The starting design was a nanobody against carbon-monoxide dehydrogenase (acceptor), possibly just one domain of it. Structures and binding effects here were all computed, not observed.

Target: MEKTTIPPEVMVSVTINGEVRQAPAEPRTLLAYFIRDTLGLTGTHVGCDTTSCGACTVLLDGVPVKSCTVLAVQANGHQIETVEGLEHDGRLHPLQQAFWDNHGLQCGFCTPGMLMTTTALLRRKLDVTEDEVRRAISGNLCRCTGYVNIVKAVLDARQRMKEEKAEV

Starting nanobody: QVQLVESGGGLVRPGGSLRLSCAASGSISSINTMGWYRQAPGKQRELVARINSNGPAIYADSVKGRFTISRDNAKNAVYLQMNSLKPEDTAVYYCNALVKRYFWENYWGQGTQVTVSS

The predicted pose of the binder on its target:
């Protein structure tokens, strides 16, 4: 007799890409699938059968995390940034533009995670060196795009952002 | 660049009420969300409530039904009405504003002490 059984769900409240959102999630729901399936933000990719590739990288309170290793309930009360949050008023973020212009967007599968990792890097320190970029992206595997192009794109974005700040 | 100033904290007995206020100033044309966080000694800062510019709000489970967040967009101000206060609500309360520039940027106030004690 199961006429009163209710699935165990917990309300999860997050601030995602600048907007407070609230939705139910089962305790076992991974953050990646909460973002994609429940909140409808499909730019975050889940790419490997392990946690090593980093395609699912999002920012949790400004820190890059692999969203496939975090439960949705663990994000309750926290801030999330995904690739959809980079665009502003229909304009690409300088980092997105630089990835496009430097061929950092080959197959596109690893790109959302790379963008999140490099966003956190440039937010923390705009005047980054090539070695700092290489270290920051070391946790994001990409089989389609050479890391050289990604490093080049980040350094290009650094320059674009420095020039825009100088505009005042 | 953005400055947040809290007011309204203080000492209150259990069951009492306080109203916190926070106003943003500086070179900002708009703020996406505003909110309140709190930090008790030896603990991590935790969300209390946040509110969008268009009205939707979220609350920590521990304060639902007792606290109400509201916002005045023309003044870039946010308020927290705290009712039925408990000793576990004792903390420094921080105002927060979330602004989009190149990145989502959090701005924080200096904090206001709330103490709930007999």
């Amino acid at each position: 007799m199961e006429k009163t059984t209710i699935p165990p769900e917990v309300m999860v409240s997050v601030t995602i890409n600048g907007e407070v959102r609230q939705a139910p999630a089962e305790p076992r729901t991974l953050l990646a699938y909460f973002i994609r399936d429940t909140l409808g933000l499909t730019g975050t990719h889940v790419g490997c059968d392990t946690t090593s590739c980093g395609a699912c990288t999002v920012l949790l309170d400004g820190v890059p995390v692999k969203s496939c290793t975090v439960l949705a309930v663990q994000a309750n009360g926290h801030q999330i940034e995904t690739v959809e949050g980079l665009e502003h008023d229909g304009r690409l973020h300088p980092l997105q533009q630089a990835f496009w212009d430097n061929h950092g967007l080959q197959c596109g599968f690893c790109t959302p995670g790379m963008l999140m990792t490099t966003t956190a890097l440039l937010r923390r320190k705009l005047d980054v060196t090539e070695d700092e970029v290489r270290r920051a992206i070391s946790g994001n595997l990409c089989r389609c795009t050479g890391y050289v192009n990604i490093v080049k794109a980040v350094l290009d974005a650094r320059q674009r952002m420095k020039e825009e700040k100088a505009e005042v | 660049q953005v400055q947040l100033v809290e007011s309204g904290g203080g000492l209150v007995r259990p069951g009492g009420s306080l109203r916190l206020s926070c106003a943003a100033s500086g070179s900002i044309s708009s703020i996406n969300t505003m909110g309140w966080y709190r930090q008790a000694p030896g603990k991590q800062r935790e969300l209390v409530a946040r509110i969008n510019s268009n009205g939707p709000a979220i609350y920590a489970d521990s304060v639902k039904g007792r606290f109400t967040i509201s916002r005045d967009n023309a003044k870039n101000a946010v308020y927290l009405q705290m009712n039925s206060l408990k000793p576990e609500d004792t903390a420094v309360y921080y105002c927060n504003a979330l602004v989009k520039r190149y990145f989502w940027e959090n701005y924080w106030g200096q904090g206001t002490q709330v103490t709930v004690s007999s």

Numbering runs sequentially along each chain, not by an antibody scheme. CDR2 lay against the target's strands around Thr15 and Val20, while CDR3 reached from the target's Gly18 to the helices carrying Leu122 and Met161. Every edit was to the binder and was judged against the reference, the best design so far.

## Round 1

Glycine went in place of Asn96, which had no steady contact, and aspartate in place of Trp104, which lay against the target's Asn17, Gly18 and Glu81 and hydrogen-bonded to its Gly85 backbone. The pair greatly weakened the predicted interaction, leaving no reliable pose. Trading a broad ring for a negative charge near Glu81 may have been costly.

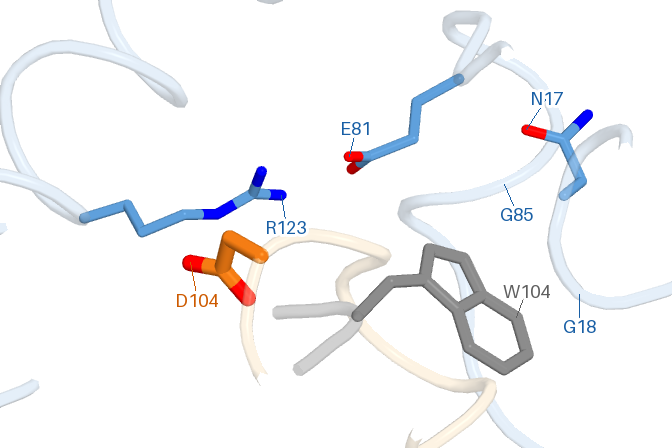
Aspartate (orange) in place of Trp104 (gray), overlaid on the earlier pose, near target Asn17, Gly18 and Glu81 (blue). The close-ups each come from a single predicted structure, whose polar contacts are dashed; a bond that most other predictions lack is treated as absent in the text.

## Round 2

Lysine went in place of Arg50, a CDR2 hydrogen-bond partner of the target's Thr15, and isoleucine in place of Tyr102, a CDR3 residue touching its His93, Pro94, Met161 and Glu164. The modelled interaction was stronger, and this became the reference. Lys50 kept the bond and added packing on Val20. Ile102 gave up a hydrogen bond to Glu164 but kept the backbone bond to His93 and packed against His93 and Met161, suggesting that compact hydrophobic contact suited this spot.

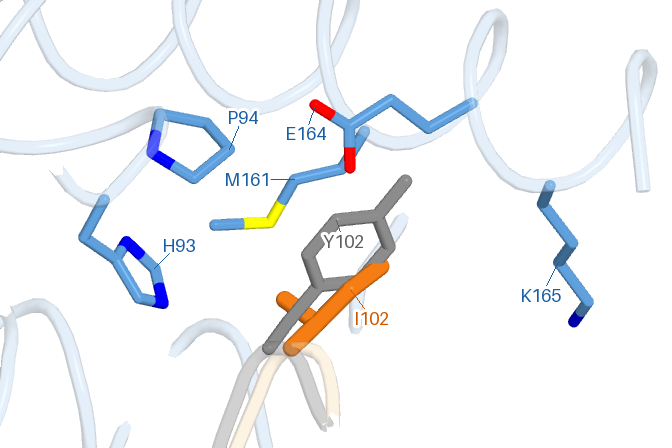
Isoleucine in place of Tyr102, with target His93, Met161 and Glu164.

## Round 3

Glutamine went in place of CDR1's Asn32, which rested on the target's Gly18, and asparagine in place of Trp104, over its Asn17, Gly18 and Glu81. Predicted affinity fell sharply, with no dependable pose. Asparagine is neutral, so lost ring surface may have mattered regardless of charge.

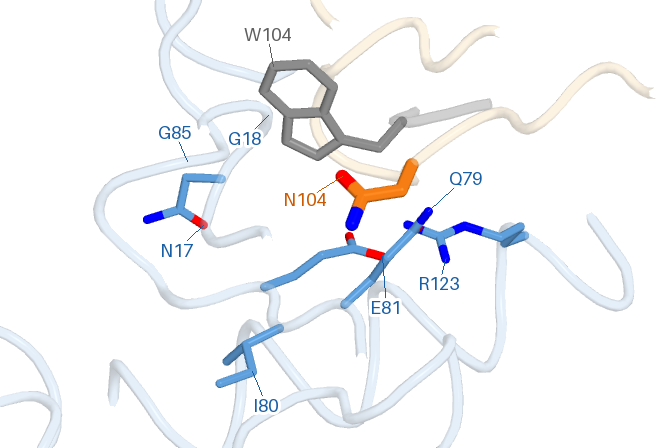
Asparagine in place of Trp104, overlaid on the earlier pose, near target Asn17, Gly18 and Glu81.

## Round 4

Asparagine went in place of Lys100, which touched the target's His88 and bonded to its Leu86 backbone, and glutamine in place of Asn106, partner of its Gln79. The binder ranked far below the reference in predicted binding and found no clear pose. Both hydrogen bonds may have depended on side-chain length.

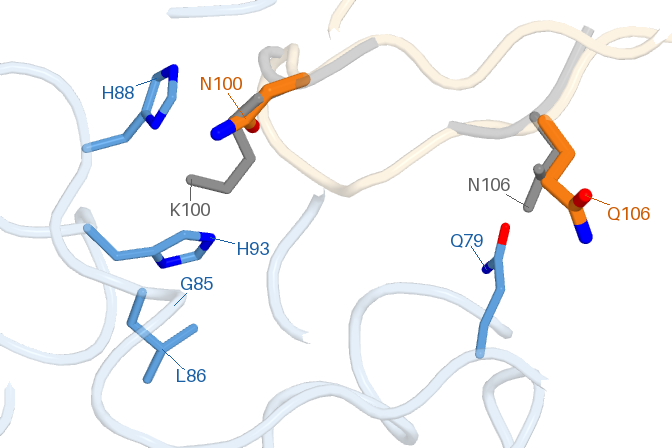
Asparagine in place of Lys100 and glutamine in place of Asn106, with target Gln79, Leu86 and His88.

## Round 5

Leucine went in place of Thr33, which grazed the target's Thr15 and Gly18 to Val20; arginine in place of Lys50, on its Thr15 and Val20; and aspartate in place of Asn52, on its Glu19 and the Val20 backbone. The variant was expected to bind far less avidly, and no pose was convincing. Crowding at 33 or repulsion from Glu19 could explain that.

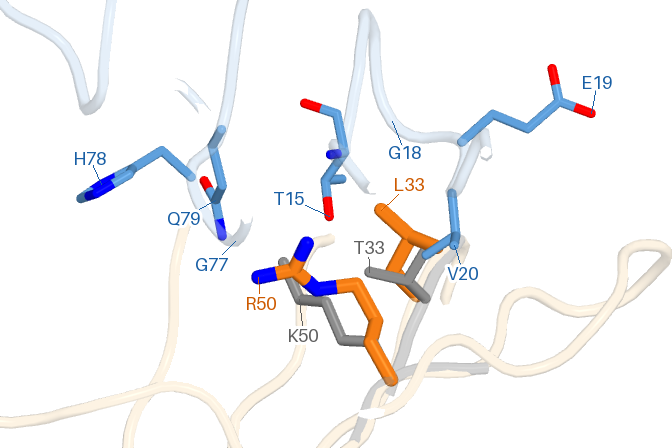
Arginine in place of Lys50 and leucine in place of Thr33, overlaid on the earlier pose, near target Thr15, Gly18 and Val20.

## Round 6

Alanine went in place of Thr33, which skimmed the target around Gly18; glycine in place of Asn52, on its Glu19 and Val20; and alanine in place of Ile58, on its Ser13 and Val20. Together they strengthened the predicted interaction and were carried forward. Ala33 made a backbone-to-backbone hydrogen bond with Gly18, Gly52 made only faint contact, and Ala58 met Gln22. The binder's Ser53 gained two bonds to Glu19. Smaller side chains probably let the loops settle closer.

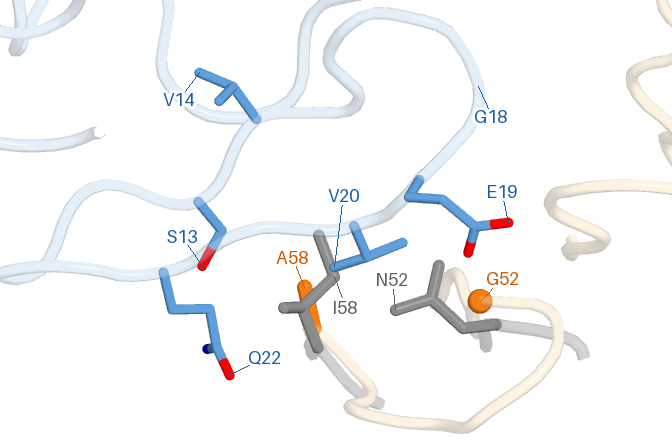
Alanine in place of Ile58 and glycine in place of Asn52, with target Ser13, Glu19, Val20 and Gln22.

## Round 7

Glutamate went in place of both Ala33, bonded to the target's Gly18, and CDR3's Leu98, packed on its Gly18 and Gln79. The modelled interaction was much weaker, with no trustworthy pose. Two carboxylates were probably hard to bury so near Glu19.

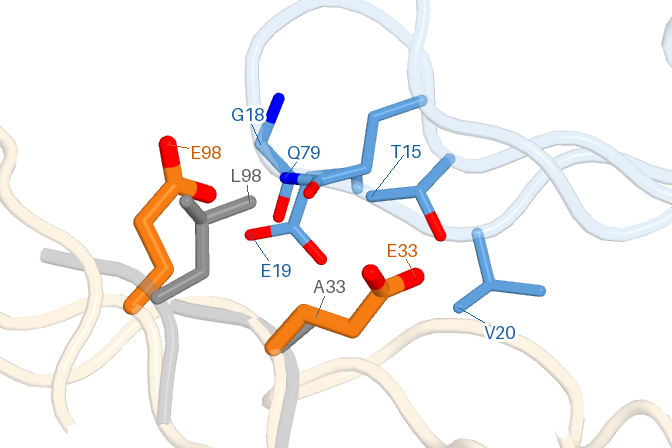
Glutamates in place of Leu98 and Ala33, overlaid on the earlier pose, near target Gly18, Glu19 and Gln79.

## Round 8

Tyrosine went in place of Lys50, on the target's Val20, and serine in place of Asn106, bonded to its Gln79. Computed affinity dropped steeply. Tyr50 packed on Thr15 and Val20, while Ser106 hardly reached Gln79. The binder's Tyr59 and Asn96 gained bonds to Gln22 and Gln79, respectively, but Asn32 and Ala33 lost Gly18, and Ser53 lost its backbone bond to Glu19. The ring may have wedged the loops away.

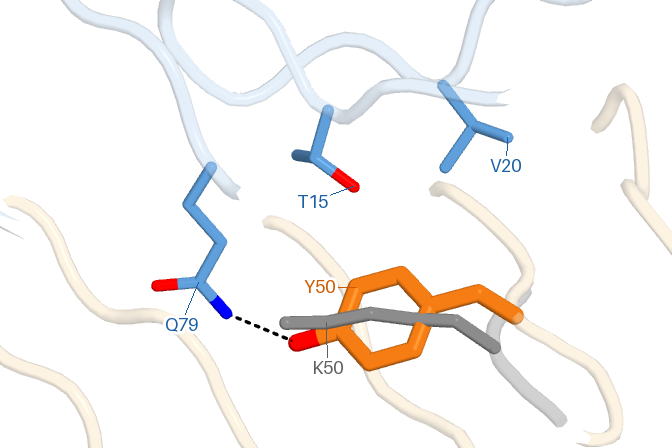
Tyrosine in place of Lys50, with target Thr15, Val20 and Gln79.

## Round 9

Lysine went in place of Asn32, on the target's Gly18, and tyrosine in place of CDR3's Phe103, nestled among its Thr119, Leu122, Arg123 and Met161. Predicted binding ranked far below the reference, without a settled pose. A hydroxyl may have fitted poorly in that largely nonpolar pocket, or lysine may have been too long.

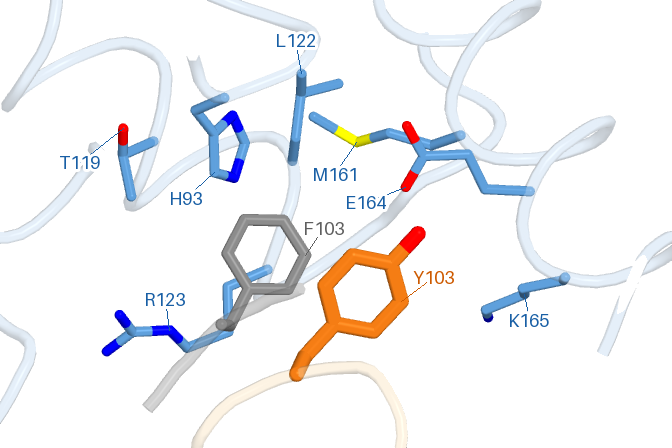
Tyrosine in place of Phe103, overlaid on the earlier pose, near target Thr119, Leu122, Arg123 and Met161.

## Round 10

Phenylalanine went in place of Lys100, bonded to the target's Leu86; tyrosine in place of Phe103, in its Leu122 pocket; and arginine in place of Trp104, over its Asn17, Gly18 and Glu81. The variant was expected to bind much less tightly and gave no reliable pose. With three CDR3 contacts disturbed, the cause could not be separated.

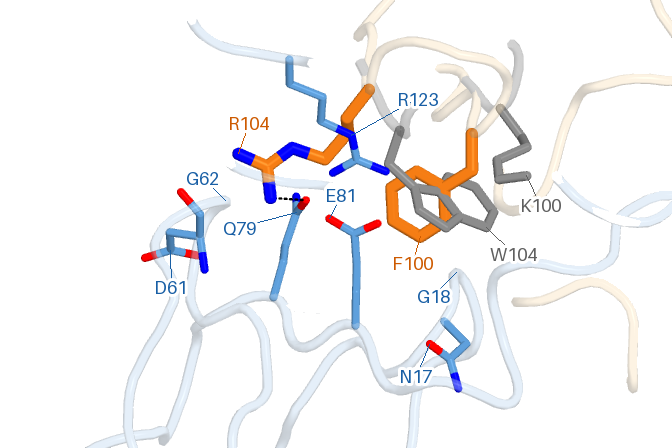
Phenylalanine in place of Lys100 and arginine in place of Trp104, with target Asn17, Gly18 and Glu81.

## Round 11

Threonine went in place of Ile102, on the target's His93 and Met161, and phenylalanine in place of Trp104, on its Asn17, Gly18 and Glu81. These edits weakened the predicted interaction. Phe104 kept those partners, while Thr102 retained its backbone bond but stopped packing on His93. Lys100 gained a bond to the target's Glu87 backbone, but Ala33 and Ser53 lost theirs to Gly18 and Glu19. An aromatic at 104 seemed to preserve the pose, though imperfectly.

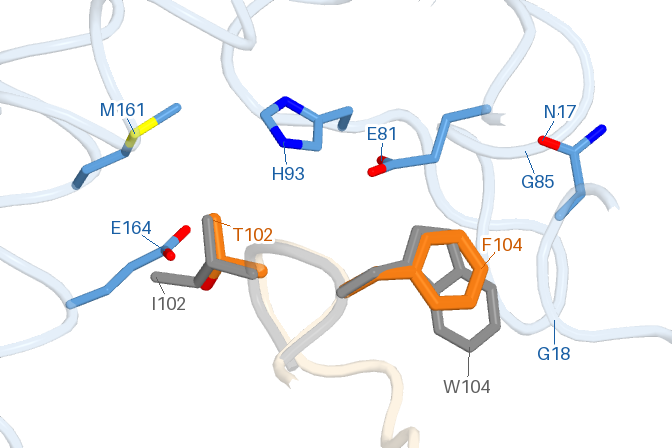
Phenylalanine in place of Trp104 and threonine in place of Ile102, with target Gly18, Glu81, His93 and Met161.

## Round 12

Arginine went in place of Lys100, at the target's Leu86 and His88, and tyrosine in place of Ile102, at its His93 and Met161. The modelled interaction was weaker than the reference's. Yet Arg100 bonded to both the Gly85 and Leu86 backbones, Tyr102 regained Pro94 and Glu164, and Trp104 reached His88. The contacts did not explain the loss.

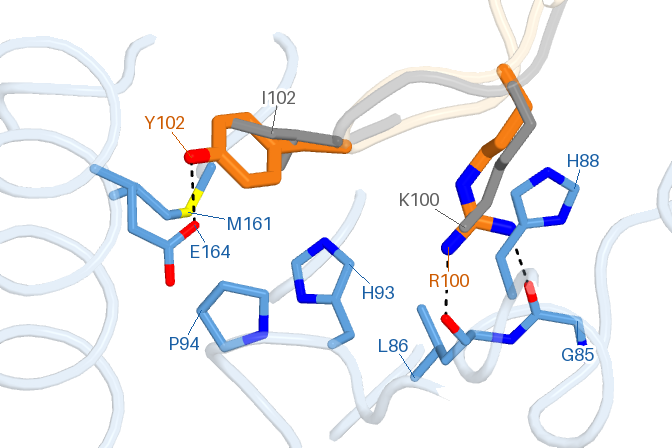
Tyrosine in place of Ile102 and arginine in place of Lys100, with target Leu86, His88, His93 and Glu164.

## Round 13

Leucine went in place of Ile102, against the target's His93 and Met161, and tyrosine in place of Phe103, against its Leu122 and neighbors. Predicted affinity was greatly diminished, and no clear pose emerged. Suspicion fell on the hydroxyl again, although leucine's different branching could have contributed.

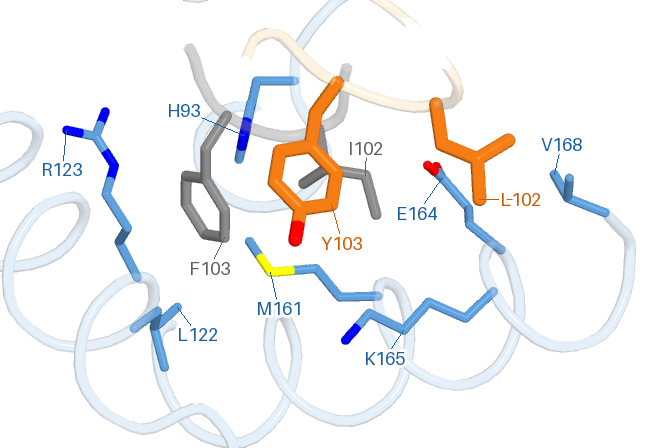
Tyrosine in place of Phe103 and leucine in place of Ile102, overlaid on the earlier pose, near target His93, Leu122 and Met161.

## Round 14

Aspartate went in place of both Asn32, on the target's Gly18, and CDR2's Pro56, which brushed its Val20 and Gln22. The binder ranked far lower in predicted binding, with no credible pose. Added negative charge near Glu19 was again a plausible cause.

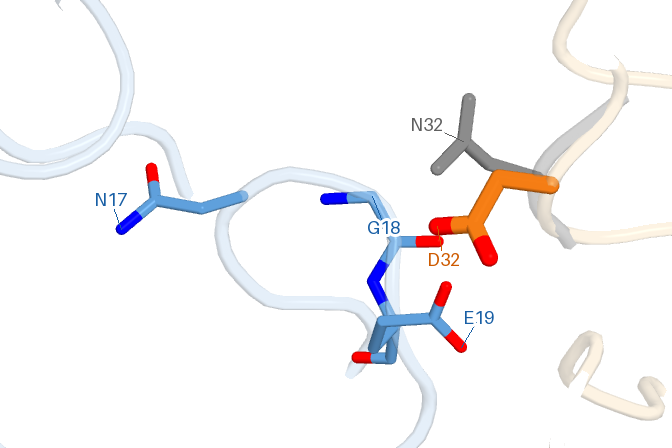
Aspartate in place of Asn32, overlaid on the earlier pose, near target Asn17, Gly18 and Glu19.

## Round 15

Serine went in place of Asn32, beside the target's Gly18, and threonine in place of Pro56, at the edge of its Val20 and Gln22. The variant was expected to bind more avidly and became the reference. Ser32 hydrogen-bonded to the Gly18 backbone and to Glu19, and Thr56 packed on Val20 and Gln22, though Ser53 lost its backbone bond to Glu19. A short, neutral hydrogen-bond donor apparently suited this acidic turn.

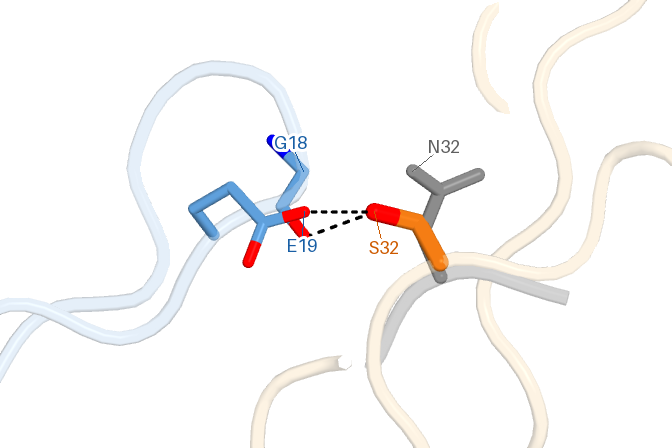
Serine in place of Asn32, with target Gly18 and Glu19.

## Round 16

Arginine went in place of Lys50, on the target's Val20, and tyrosine in place of Phe103, among its Thr119, Leu122, Arg123 and Met161. The pair severely weakened the predicted interaction and left no dependable pose. Since the starting design had accommodated Arg50, tyrosine was the likelier cause, though it was never tested alone.

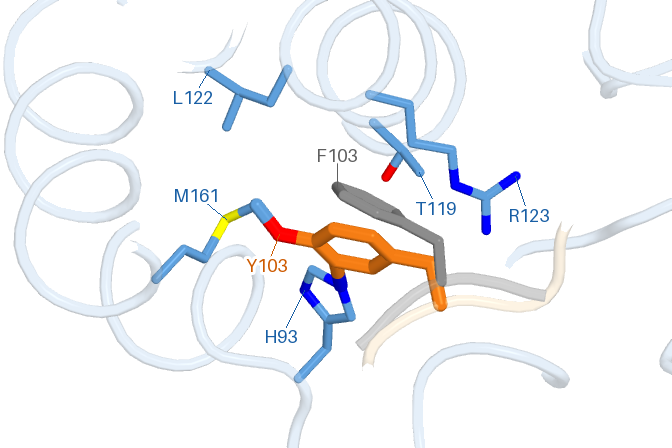
Tyrosine in place of Phe103, with target Thr119, Leu122, Arg123 and Met161.

## What the target wants

The best design came from round 15 and also carried the edits of rounds 2 and 6. Its predicted binding was far better than the start's, with moderate confidence in the interface.

Final nanobody: QVQLVESGGGLVRPGGSLRLSCAASGSISSISAMGWYRQAPGKQRELVAKIGSNGTAAYADSVKGRFTISRDNAKNAVYLQMNSLKPEDTAVYYCNALVKRIFWENYWGQGTQVTVSS

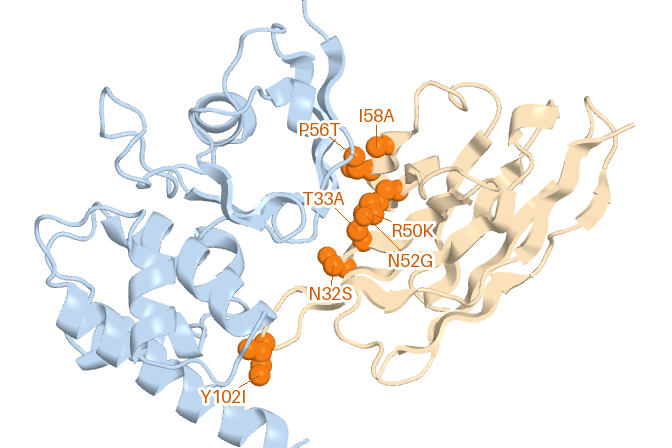
The final complex, with the target pale blue, the binder pale orange and changed side chains as orange spheres.

Edits always came in groups, so individual preferences remain inferences. In CDR3, the predictions favored Phe103 in the target's Leu122 and Met161 pocket, Trp104 over its Asn17, Gly18 and Glu81, and hydrophobic Ile102 and Leu98 alongside. They also favored Lys100 reaching the target's Gly85 and Leu86 backbones, and Asn106 bonding to its Gln79.

Along the target's Gly18 to Gln22, they favored small, neutral binder residues: Ser32, Ala33, Gly52, Ser53, Thr56 and Ala58, with flexible Lys50 against Val20. They disfavored acids or extra bulk near the target's Gly18 and Glu19, tyrosine at binder position 103, and any nonaromatic replacement tried for Trp104.